Engineer: The target is a KTSC domain-containing protein from a Lentisphaerota bacterium, possibly just one domain of it. The site spans helices, strands and loops, and the binder is an antibody Fv, numbered sequentially along each chain.

Target: MHPVESSLIAKAGYDAETQTLAIQLVNSSDVYNYQGVPQDIYDGFLAAESKGSYYVSTIKAKYPALKSE

Starting design: VH: QVQLVQSGAEVKKPGASVKVSCKASGYTFTNAQISWVRQAPGQGIEWMGWIFLDDGITNYAQKVQGRVTMTTDRSTSTAYMDLRSLRSDDTAVYYCARYSYYYDDDSETLIVKQVWGQGTTVTVSS VL: DVVMTQSPLSLPVTLGQPASISCRSSQSLLEPGLGNDLNWFQQRPGQSPRRLIYKGSNRDSGVPDRFSGSGSGTDFTLKISRVEAEDVGFYYCMQDYQTPYTFGGGTKVEIK

Computed backbone of the complex, before any changes:
Amino acid sequence: MHPVESSLIAKAGYDAETQTLAIQLVNSSDVYNYQGVPQDIYDGFLAAESKGSYYVSTIKAKYPALKSE
Amino acid sequence: QVQLVQSGAEVKKPGASVKVSCKASGYTFTNAQISWVRQAPGQGIEWMGWIFLDDGITNYAQKVQGRVTMTTDRSTSTAYMDLRSLRSDDTAVYYCARYSYYYDDDSETLIVKQVWGQGTTVTVSS
Amino acid sequence: DVVMTQSPLSLPVTLGQPASISCRSSQSLLEPGLGNDLNWFQQRPGQSPRRLIYKGSNRDSGVPDRFSGSGSGTDFTLKISRVEAEDVGFYYCMQDYQTPYTFGGGTKVEIK
């Protein structure tokens, strides 16, 4: 997991082998592990002008998540 | 402004299929969800599922899983809901609704835009 | 599934008076950092549903300011500060916290 520049998202990490995108929100210890996320979705997230807006519209709304700490 | 226009009323017999269309105007098919709901006469509203317009990812309610297929056609900006093996209790008004999600970094606010179609009456009778 | 319970089922109101509709969810709808995933819909006779409130308290575009939403977690309220004749119809709460998205049973608002 690495820090990202966002008012909503503190850290993100991606495992291409498992297609798992981990998201940690600002002011939360929870980590959301989104399942089945294709590489091109993660690449789009990294390139997005607003990572928060990309997250809510393209990741959170589509892919199931498993929560961990 | 986005408008959603649905196909006309249908009368079907039990065991048949129905395909309802939902055509968007004023916007392209990007980063938007089309949800389908239905409302039986004199009853509340039941969610059937959604499809994302850009890549066709779907999520269906368990009650209709196996009988419903939702698709899109980008060239005509149209979403479709195909319900098979119709029963009399599928008689309802079917609505499509478009959702668009946006997070405003300055106000730190989630904004959810929504537009509804006019509804399509499907009557299933023997 | 998240169960949404509305009360009352029928709400006769006097023009110009306030009205209040309650909605309770079987689990919390609060997403830390993103708010409550609770929506309020109006359905006038013969019309499609229209969203009034999203994320618990945000008025949708074009919705009169006499409509307000409040509450958090599992308990939510829709208020109409002064009921007008055009407010007759059904009102539904709906959660979009998790699939399947679910609606309350509805509240019929009538002028008495």
């Amino acid at each position: 997991m690495h820090p990202v520049e966002s008012s909503l998202i503190a850290k993100a990490g991606y495992d291409a082998e498992t297609q798992t995108l981990a998201i940690q929100l600002v002011n939360s210890s929870d980590v959301y592990n989104y399942q089945g996320v294709p590489q091109d979705i993660y690449d789009g997230f990294l390139a997005a002008e607003s990572k928060g807006s990309y997250y809510v519209s393209t990741i959170k709304a589509k892919y199931p998540a498993l929560k961990s700490e | 402004q986005v408008q959603l226009v649905q196909s006309g009323a249908e009368v079907k017999k039990p065991g048949a299929s129905v395909k309802v269309s939902c055509k968007a105007s004023g916007y392209t098919f990007t980063n938007a969800q089309i949800s389908w709901v239905r409302q039986a006469p004199g009853q509340g509203i039941e969610w059937m599922g959604w499809i994302f317009l850009d890549d066709g990812i779907t999520n269906y309610a368990q009650k209709v899983q196996g009988r419903v297929t939702m698709t899109t056609d980008r060239s005509t900006s149209t979403a479709y809901m195909d319900l098979r093996s119709l029963r009399s209790d599928d008689t309802a008004v079917y609505y499509c609704a478009r959702y668009s999600y946006y997070y405003d970094d300055d106000s730190e606010t989630l904004i959810v835009k929504q537009v509804w179609g006019q509804g399509t009456t499907v009557t299933v009778s023997s | 599934d998240v169960v949404m319970t509305q009360s009352p089922l029928s709400l006769p109101v006097t023009l110009g008076q306030p009205a209040s509709i309650s909605c309770r969810s079987s689990q919390s709808l609060l997403e830390p950092g993103l708010g409550n995933d609770l929506n309020w819909f109006q359905q006038r006779p013969g019309q499609s549903p229209r969203r009034l409130i999203y994320k618990g308290s945000n008025r949708d575009s074009g919705v009169p300011d006499r409509f307000s939403g409040s509450g958090s977690g599992t308990d939510f309220t829709l208020k109409i500060s002064r009921v007008e004749a055009e407010d007759v119809g059904f009102y539904y709460c709906m959660q979009d916290y998790q699939t399947p998205y679910t609606f309350g049973g509805g509240t019929k608002v009538e002028i008495k």

How do they meet?

Analyst: All structures and binding changes here are computed, not measured. In VH, CDR-H2 meets target Ala61, Lys62 and Tyr63, while CDR-H3 reaches from the helix around target Val56 to the loops carrying Ser7 and Ser50. In VL, CDR-L1 lies against target Leu8 and Lys60.

Engineer: What happens in the trial of VH Asp105→Ser with VL Leu34→Trp?

Analyst: Computed binding goes down. Originally, VH Asp105 hydrogen-bonds to target Ser7 and Ser50, and VL Leu34 rests against target Leu8 and Lys60. The variant cannot be placed reliably, so its contacts are unknown.

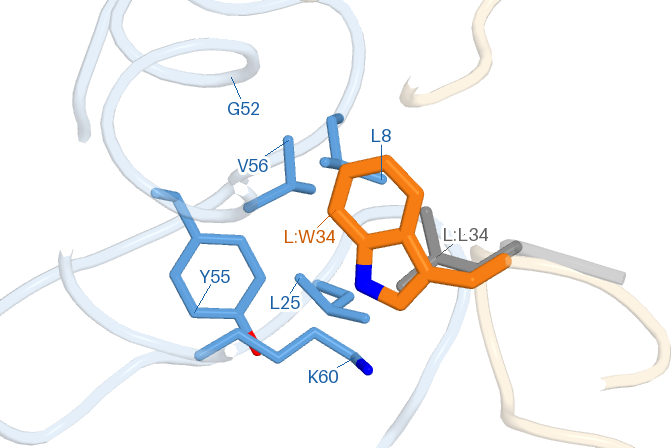
VL Leu34→Trp overlaid on the earlier pose, with the old side chain gray, the new one orange and target residues, including Leu8 and Lys60, blue. Throughout, dashed lines are the polar contacts of just the one model drawn; the discussion ignores those that don't recur across predictions.

Engineer: And VH Phe52→Gln with VH Asp105→Glu?

Analyst: The pair is predicted to weaken binding. It removes the CDR-H2 ring lying against target Ala61 and Lys62 and lengthens the acid facing the target's serines. No dependable pose shows which matters.

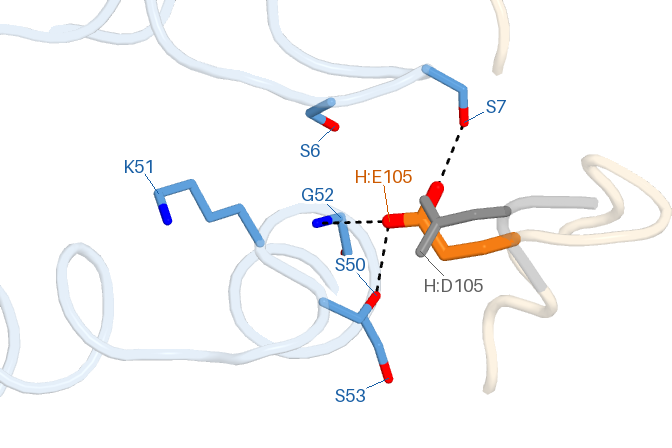
VH Asp105→Glu near target Ser6, Ser7 and Ser50.

Engineer: What about VH Asp105→Tyr with VL Gly33→Met?

Analyst: The predicted effect is negative. Both add bulk, one by the target's serines and one where glycine grazes target Leu8. Crowding is possible, but the pose is too uncertain to tell.

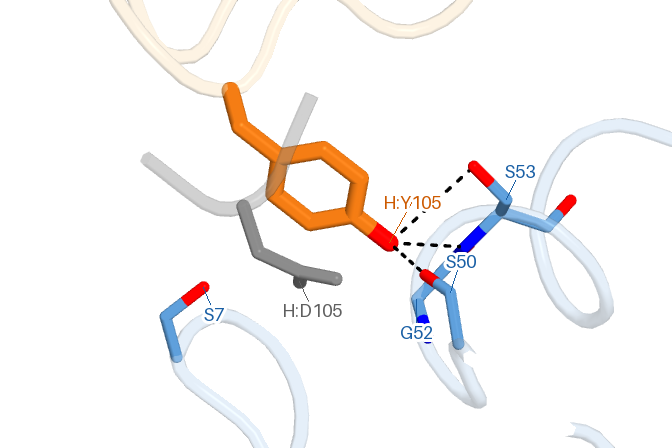
VH Asp105→Tyr near target Ser7 and Ser50.

Engineer: How does VH Tyr101→Leu fare with VL Leu34→Asn?

Analyst: It is predicted to be damaging. VH Tyr101 covers target Val56, Ser57 and Ala61. Losing that ring while making VL Leu34 polar may cost nonpolar packing, though the new arrangement is unresolved.

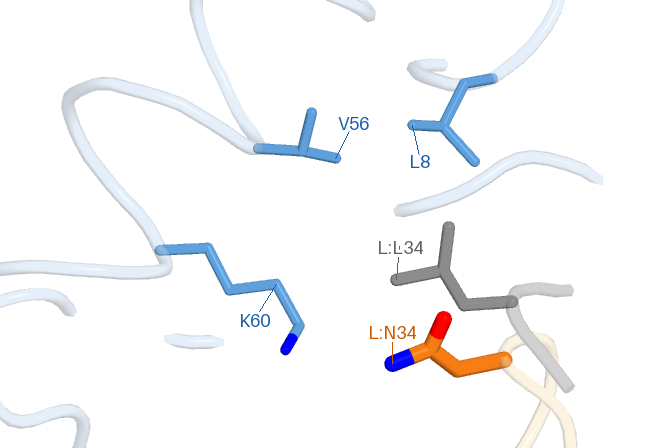
VL Leu34→Asn overlaid on the earlier pose, with target Leu8, Val56 and Lys60.

Engineer: And VH Tyr101→Gly with VH Tyr103→Ala?

Analyst: Predicted binding falls. VH Tyr103 lies against target Leu8, Gly52, Ser53 and Val56, with a backbone hydrogen bond to Ser53. Removing both rings probably strips away much of CDR-H3's contact surface, but no trustworthy pose emerges.

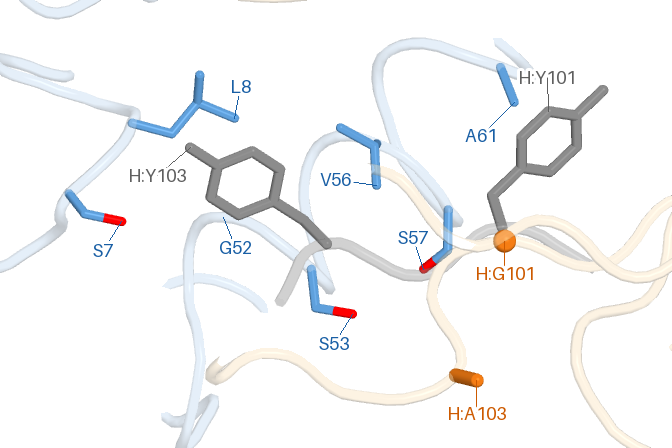
VH Tyr103→Ala and Tyr101→Gly overlaid on the earlier pose, with target Leu8, Val56 and Ala61.

Engineer: What does VH Asp54→Gly do with VH Asp105→Glu?

Analyst: The pair is predicted to be tolerated, with no clear gain, and is not kept. The salt bridge from VH Asp54 to target Lys62 disappears. VH Glu105 keeps the serine hydrogen bonds and adds others to target Ser6 and the backbone of Ser7 and Gly52, while VH Tyr103 gains one to target Ser7. These gains may offset the loss.

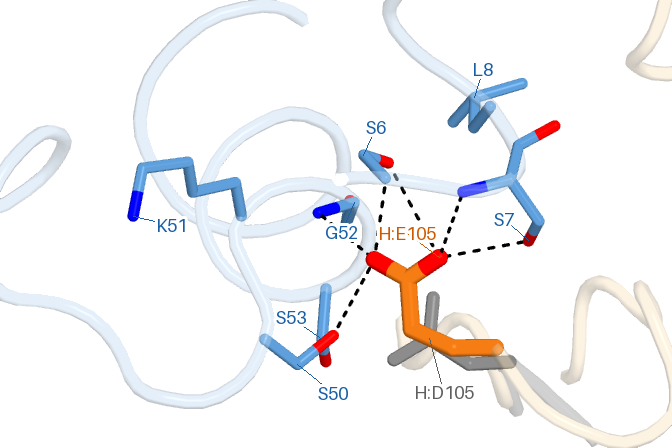
VH Asp105→Glu among target Ser6, Ser7, Ser50 and Gly52.

Engineer: And VH Tyr102→Ser alone?

Analyst: Computed binding is essentially unchanged, so the starting sequence remains the working design. Either side chain only brushes target Ser53 and Val56, suggesting that this CDR-H3 ring contributes little.

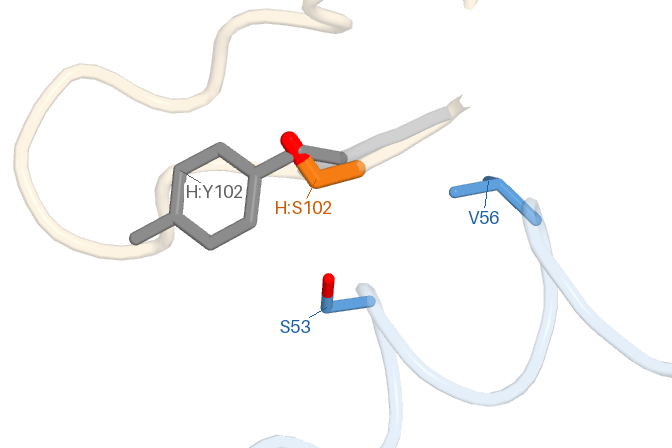
VH Tyr102→Ser beside target Ser53 and Val56.

Engineer: What comes of VH Ile57→Lys with VH Leu110→Tyr?

Analyst: They are predicted to strengthen binding, and both enter the working design. VH Lys57 keeps isoleucine's contact with target Tyr63 and also lies along Lys62, presumably using its hydrocarbon stem. VH Tyr110 covers target Val56, as leucine does. VH Tyr103 trades packing against target Ser53 for a hydrogen bond to Ser7. Neither substitution can take sole credit.

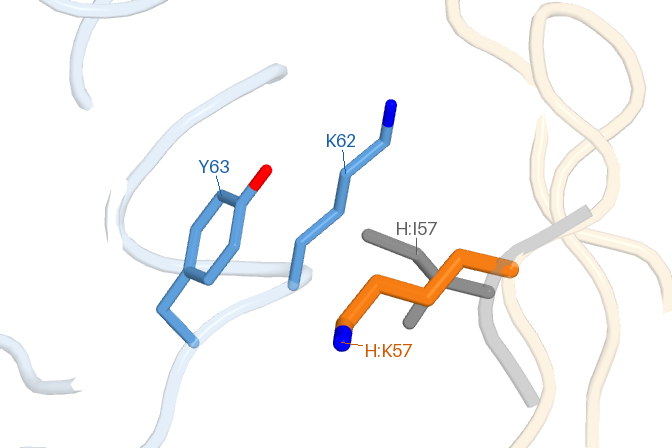
VH Ile57→Lys beside target Lys62 and Tyr63.

Engineer: And VL Glu31→Met, in CDR-L1?

Analyst: Computed binding goes up, and methionine is kept. A salt bridge to target Lys60 gives way to packing against Lys60 and Tyr32. The lysine's stem and the aromatic ring apparently suit a flexible nonpolar partner better than a charged one.

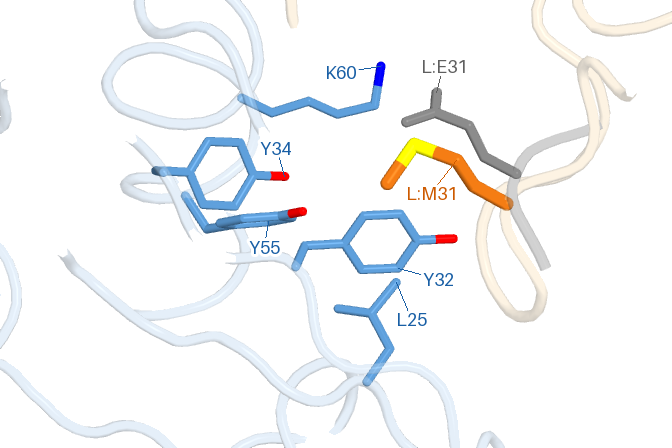
VL Glu31→Met near target Tyr32 and Lys60.

Engineer: How about VH Phe52→Gln, VH Tyr101→Asp and VL Met31→Trp together?

Analyst: The predicted effect is strongly negative. VH Gln52 still touches target Lys62 but swaps packing against Ala61 for a hydrogen bond to its backbone. VH Asp101 retains target Val56 and loses Ser57 and Ala61. VL Trp31 keeps methionine's partners, while VL Lys55 ends up near the like-charged target Lys60. Lost aromatic cover and repulsion are both plausible causes.

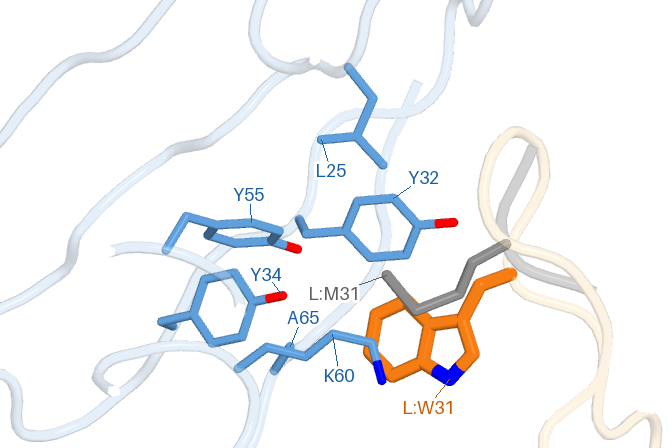
VL Met31→Trp near target Tyr32 and Lys60.

Engineer: And VH Trp50→Gly, VH Asp55→Glu and VH Glu108→Ser?

Analyst: This set is predicted to weaken binding. VH Glu55 preserves aspartate's salt bridge to target Lys62 and adds packing, and VH Lys57 and Asn59 gain hydrogen bonds to that lysine's backbone. However, tryptophan's contact with target Lys62 vanishes, and VH Ser108 scarcely reaches target Ser7, where glutamate rests. Those losses may outweigh the gains.

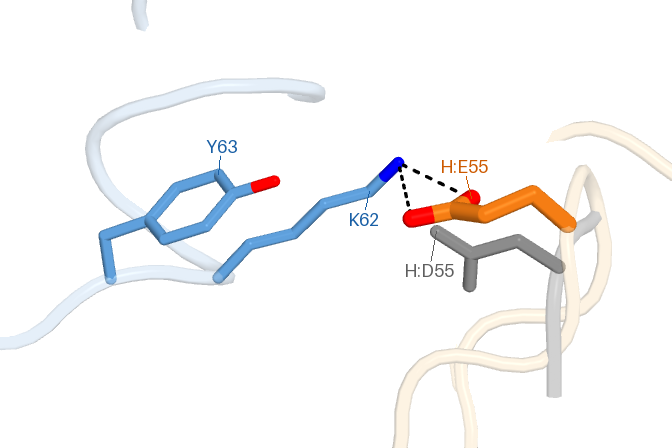
VH Asp55→Glu beside target Lys62 and Tyr63.

Engineer: What about VH Tyr102→Ser with VL Leu30→Asp?

Analyst: The pair is predicted to be advantageous and joins the working design. Before and after, VH position 102 only skims target Val56, and VL position 30 only skims target Tyr32, so contacts do not explain the gain. The serine's earlier neutral result points toward VL Asp30, though on a different background.

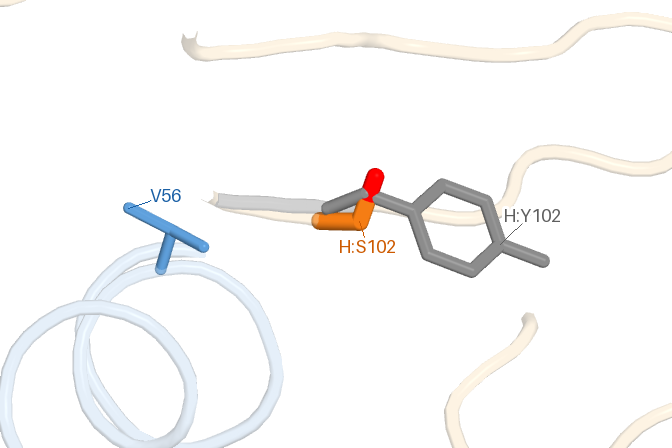
VH Tyr102→Ser beside target Val56.

Engineer: And VH Tyr101→Val alone?

Analyst: Computed binding drops. Valine holds target Val56 but loses Ser57 and Ala61, although VH Tyr103 regains packing against target Ser53. Tyrosine's reach along the helix seems to matter, consistent with the trials containing leucine, glycine or aspartate here.

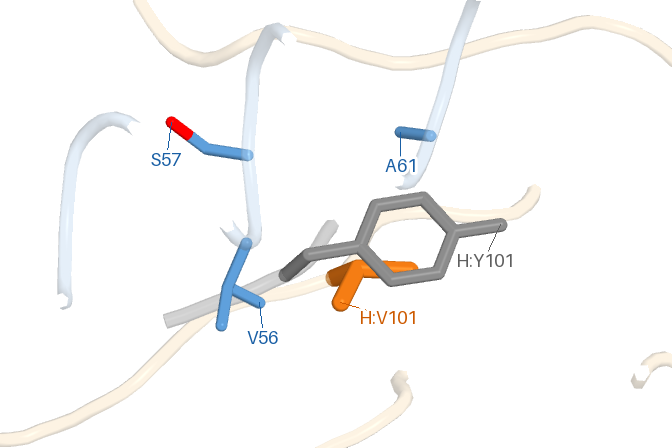
VH Tyr101→Val beside target Val56, Ser57 and Ala61.

Engineer: What does VH Asp54→Phe do?

Analyst: It is predicted to be damaging. The salt bridge to target Lys62 goes and the ring finds no lasting partner, though VH Asn31 gains a hydrogen bond to target Thr58. The bridge probably helps, and its loss in the glycine trial may be masked by VH Glu105.

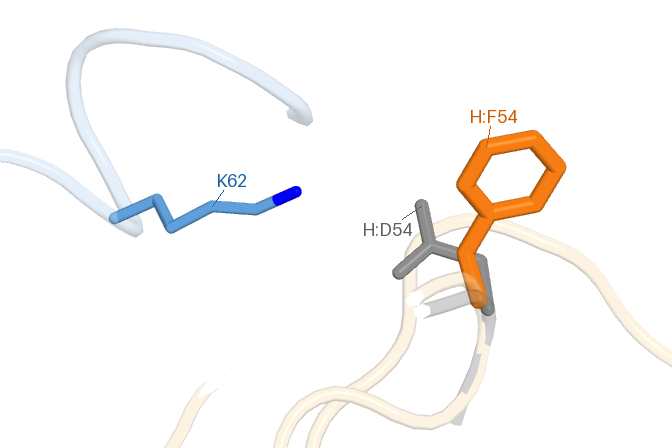
VH Asp54→Phe near target Lys62.

Engineer: And VH Ile111→Glu with VL Gly33→Pro and VL Tyr97→Leu?

Analyst: The predicted effect is positive, and all are carried forward. Where glycine only grazes target Leu8, VL Pro33 nestles against the target's nonpolar Leu8, Leu25 and Val26. VH position 111 has no persistent target contact either way, and VL Leu97, in CDR-L3, gives up faint contacts with target Tyr32 and Lys67. Proline offers the visible explanation, but its effect is not isolated.

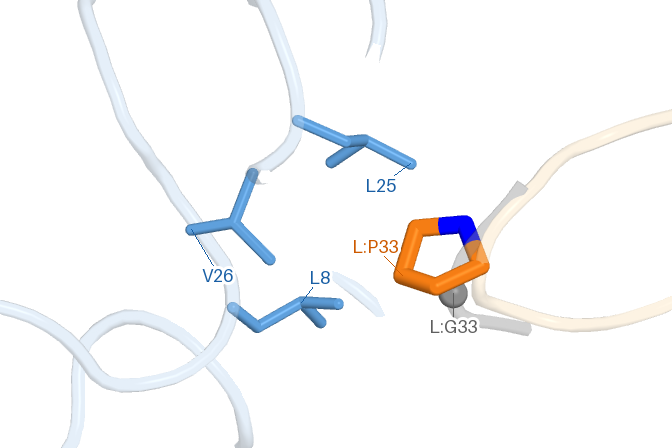
VL Gly33→Pro beside target Leu8, Leu25 and Val26.

Engineer: How does VH Phe52→Tyr fare with VL Tyr101→Arg?

Analyst: Computed binding goes down. VH Tyr52 keeps the ring's packing and hydrogen-bonds to the backbone of target Ser57, while VH Gln33, Trp50 and Asn59 also gain bonds to the target backbone. Yet VL Arg101 loses tyrosine's light touch on target Ala61, VH Asp54 loses its bridge to target Lys62, and VL Leu34 leaves target Lys60. The added hydrogen bonds apparently fail to compensate.

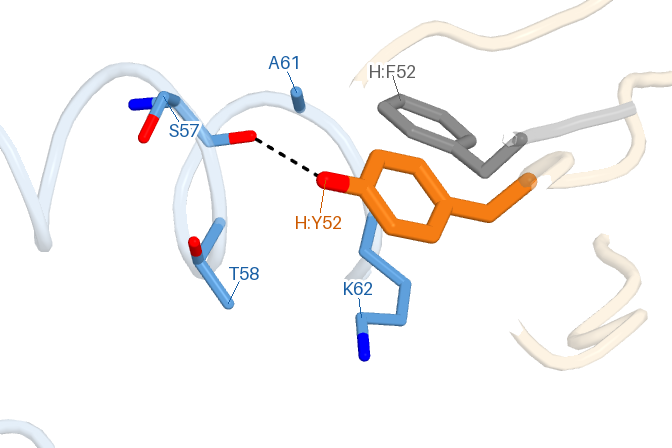
VH Phe52→Tyr near target Ser57, Ala61 and Lys62.

Engineer: Which design comes out best overall?

Analyst: It is the working design carrying VH Ile57→Lys, Tyr102→Ser, Leu110→Tyr and Ile111→Glu, with VL Leu30→Asp, Glu31→Met, Gly33→Pro and Tyr97→Leu. Its predicted binding is far better than at the start, and its interface is modelled with confidence.

Final design: VH: QVQLVQSGAEVKKPGASVKVSCKASGYTFTNAQISWVRQAPGQGIEWMGWIFLDDGKTNYAQKVQGRVTMTTDRSTSTAYMDLRSLRSDDTAVYYCARYSYSYDDDSETYEVKQVWGQGTTVTVSS VL: DVVMTQSPLSLPVTLGQPASISCRSSQSLDMPPLGNDLNWFQQRPGQSPRRLIYKGSNRDSGVPDRFSGSGSGTDFTLKISRVEAEDVGFYYCMQDLQTPYTFGGGTKVEIK

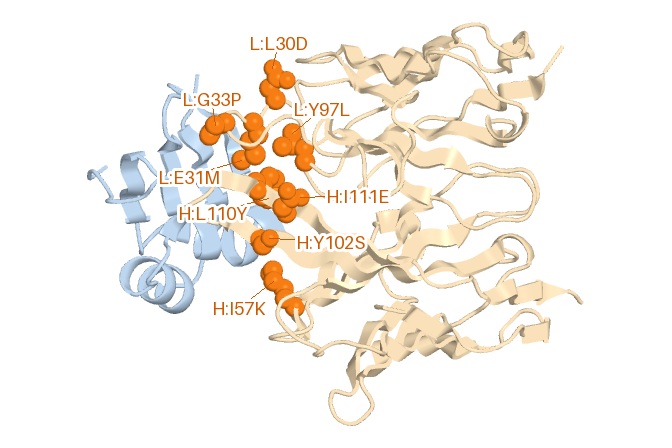
The whole final complex, with the target pale blue, the binder pale orange and side chains that differ from the start as orange spheres.

Engineer: So what does this target want from a binder?

Analyst: The predictions favor surrounding target Lys62 with acids at VH 54 and 55, rings at VH Trp50 and Phe52, and the long side chain of VH Lys57. They favor tyrosines at VH 101, 103 and 110 over the helical surface around target Val56 and Ala61, and an acid at VH 105 to hydrogen-bond with target Ser7 and Ser50. On the other side, they favor nonpolar VL Met31, Pro33 and Leu34 against target Leu8, Leu25, Val26, Tyr32 and Lys60, with VL Asp37 pairing with that lysine's charge.

They argue against shrinking VH Tyr101, removing VH Asp54 without compensation, or preferring glutamate to methionine at VL 31. Less certainly, since those substitutions come in groups, they argue against giving up established packing for extra hydrogen bonds.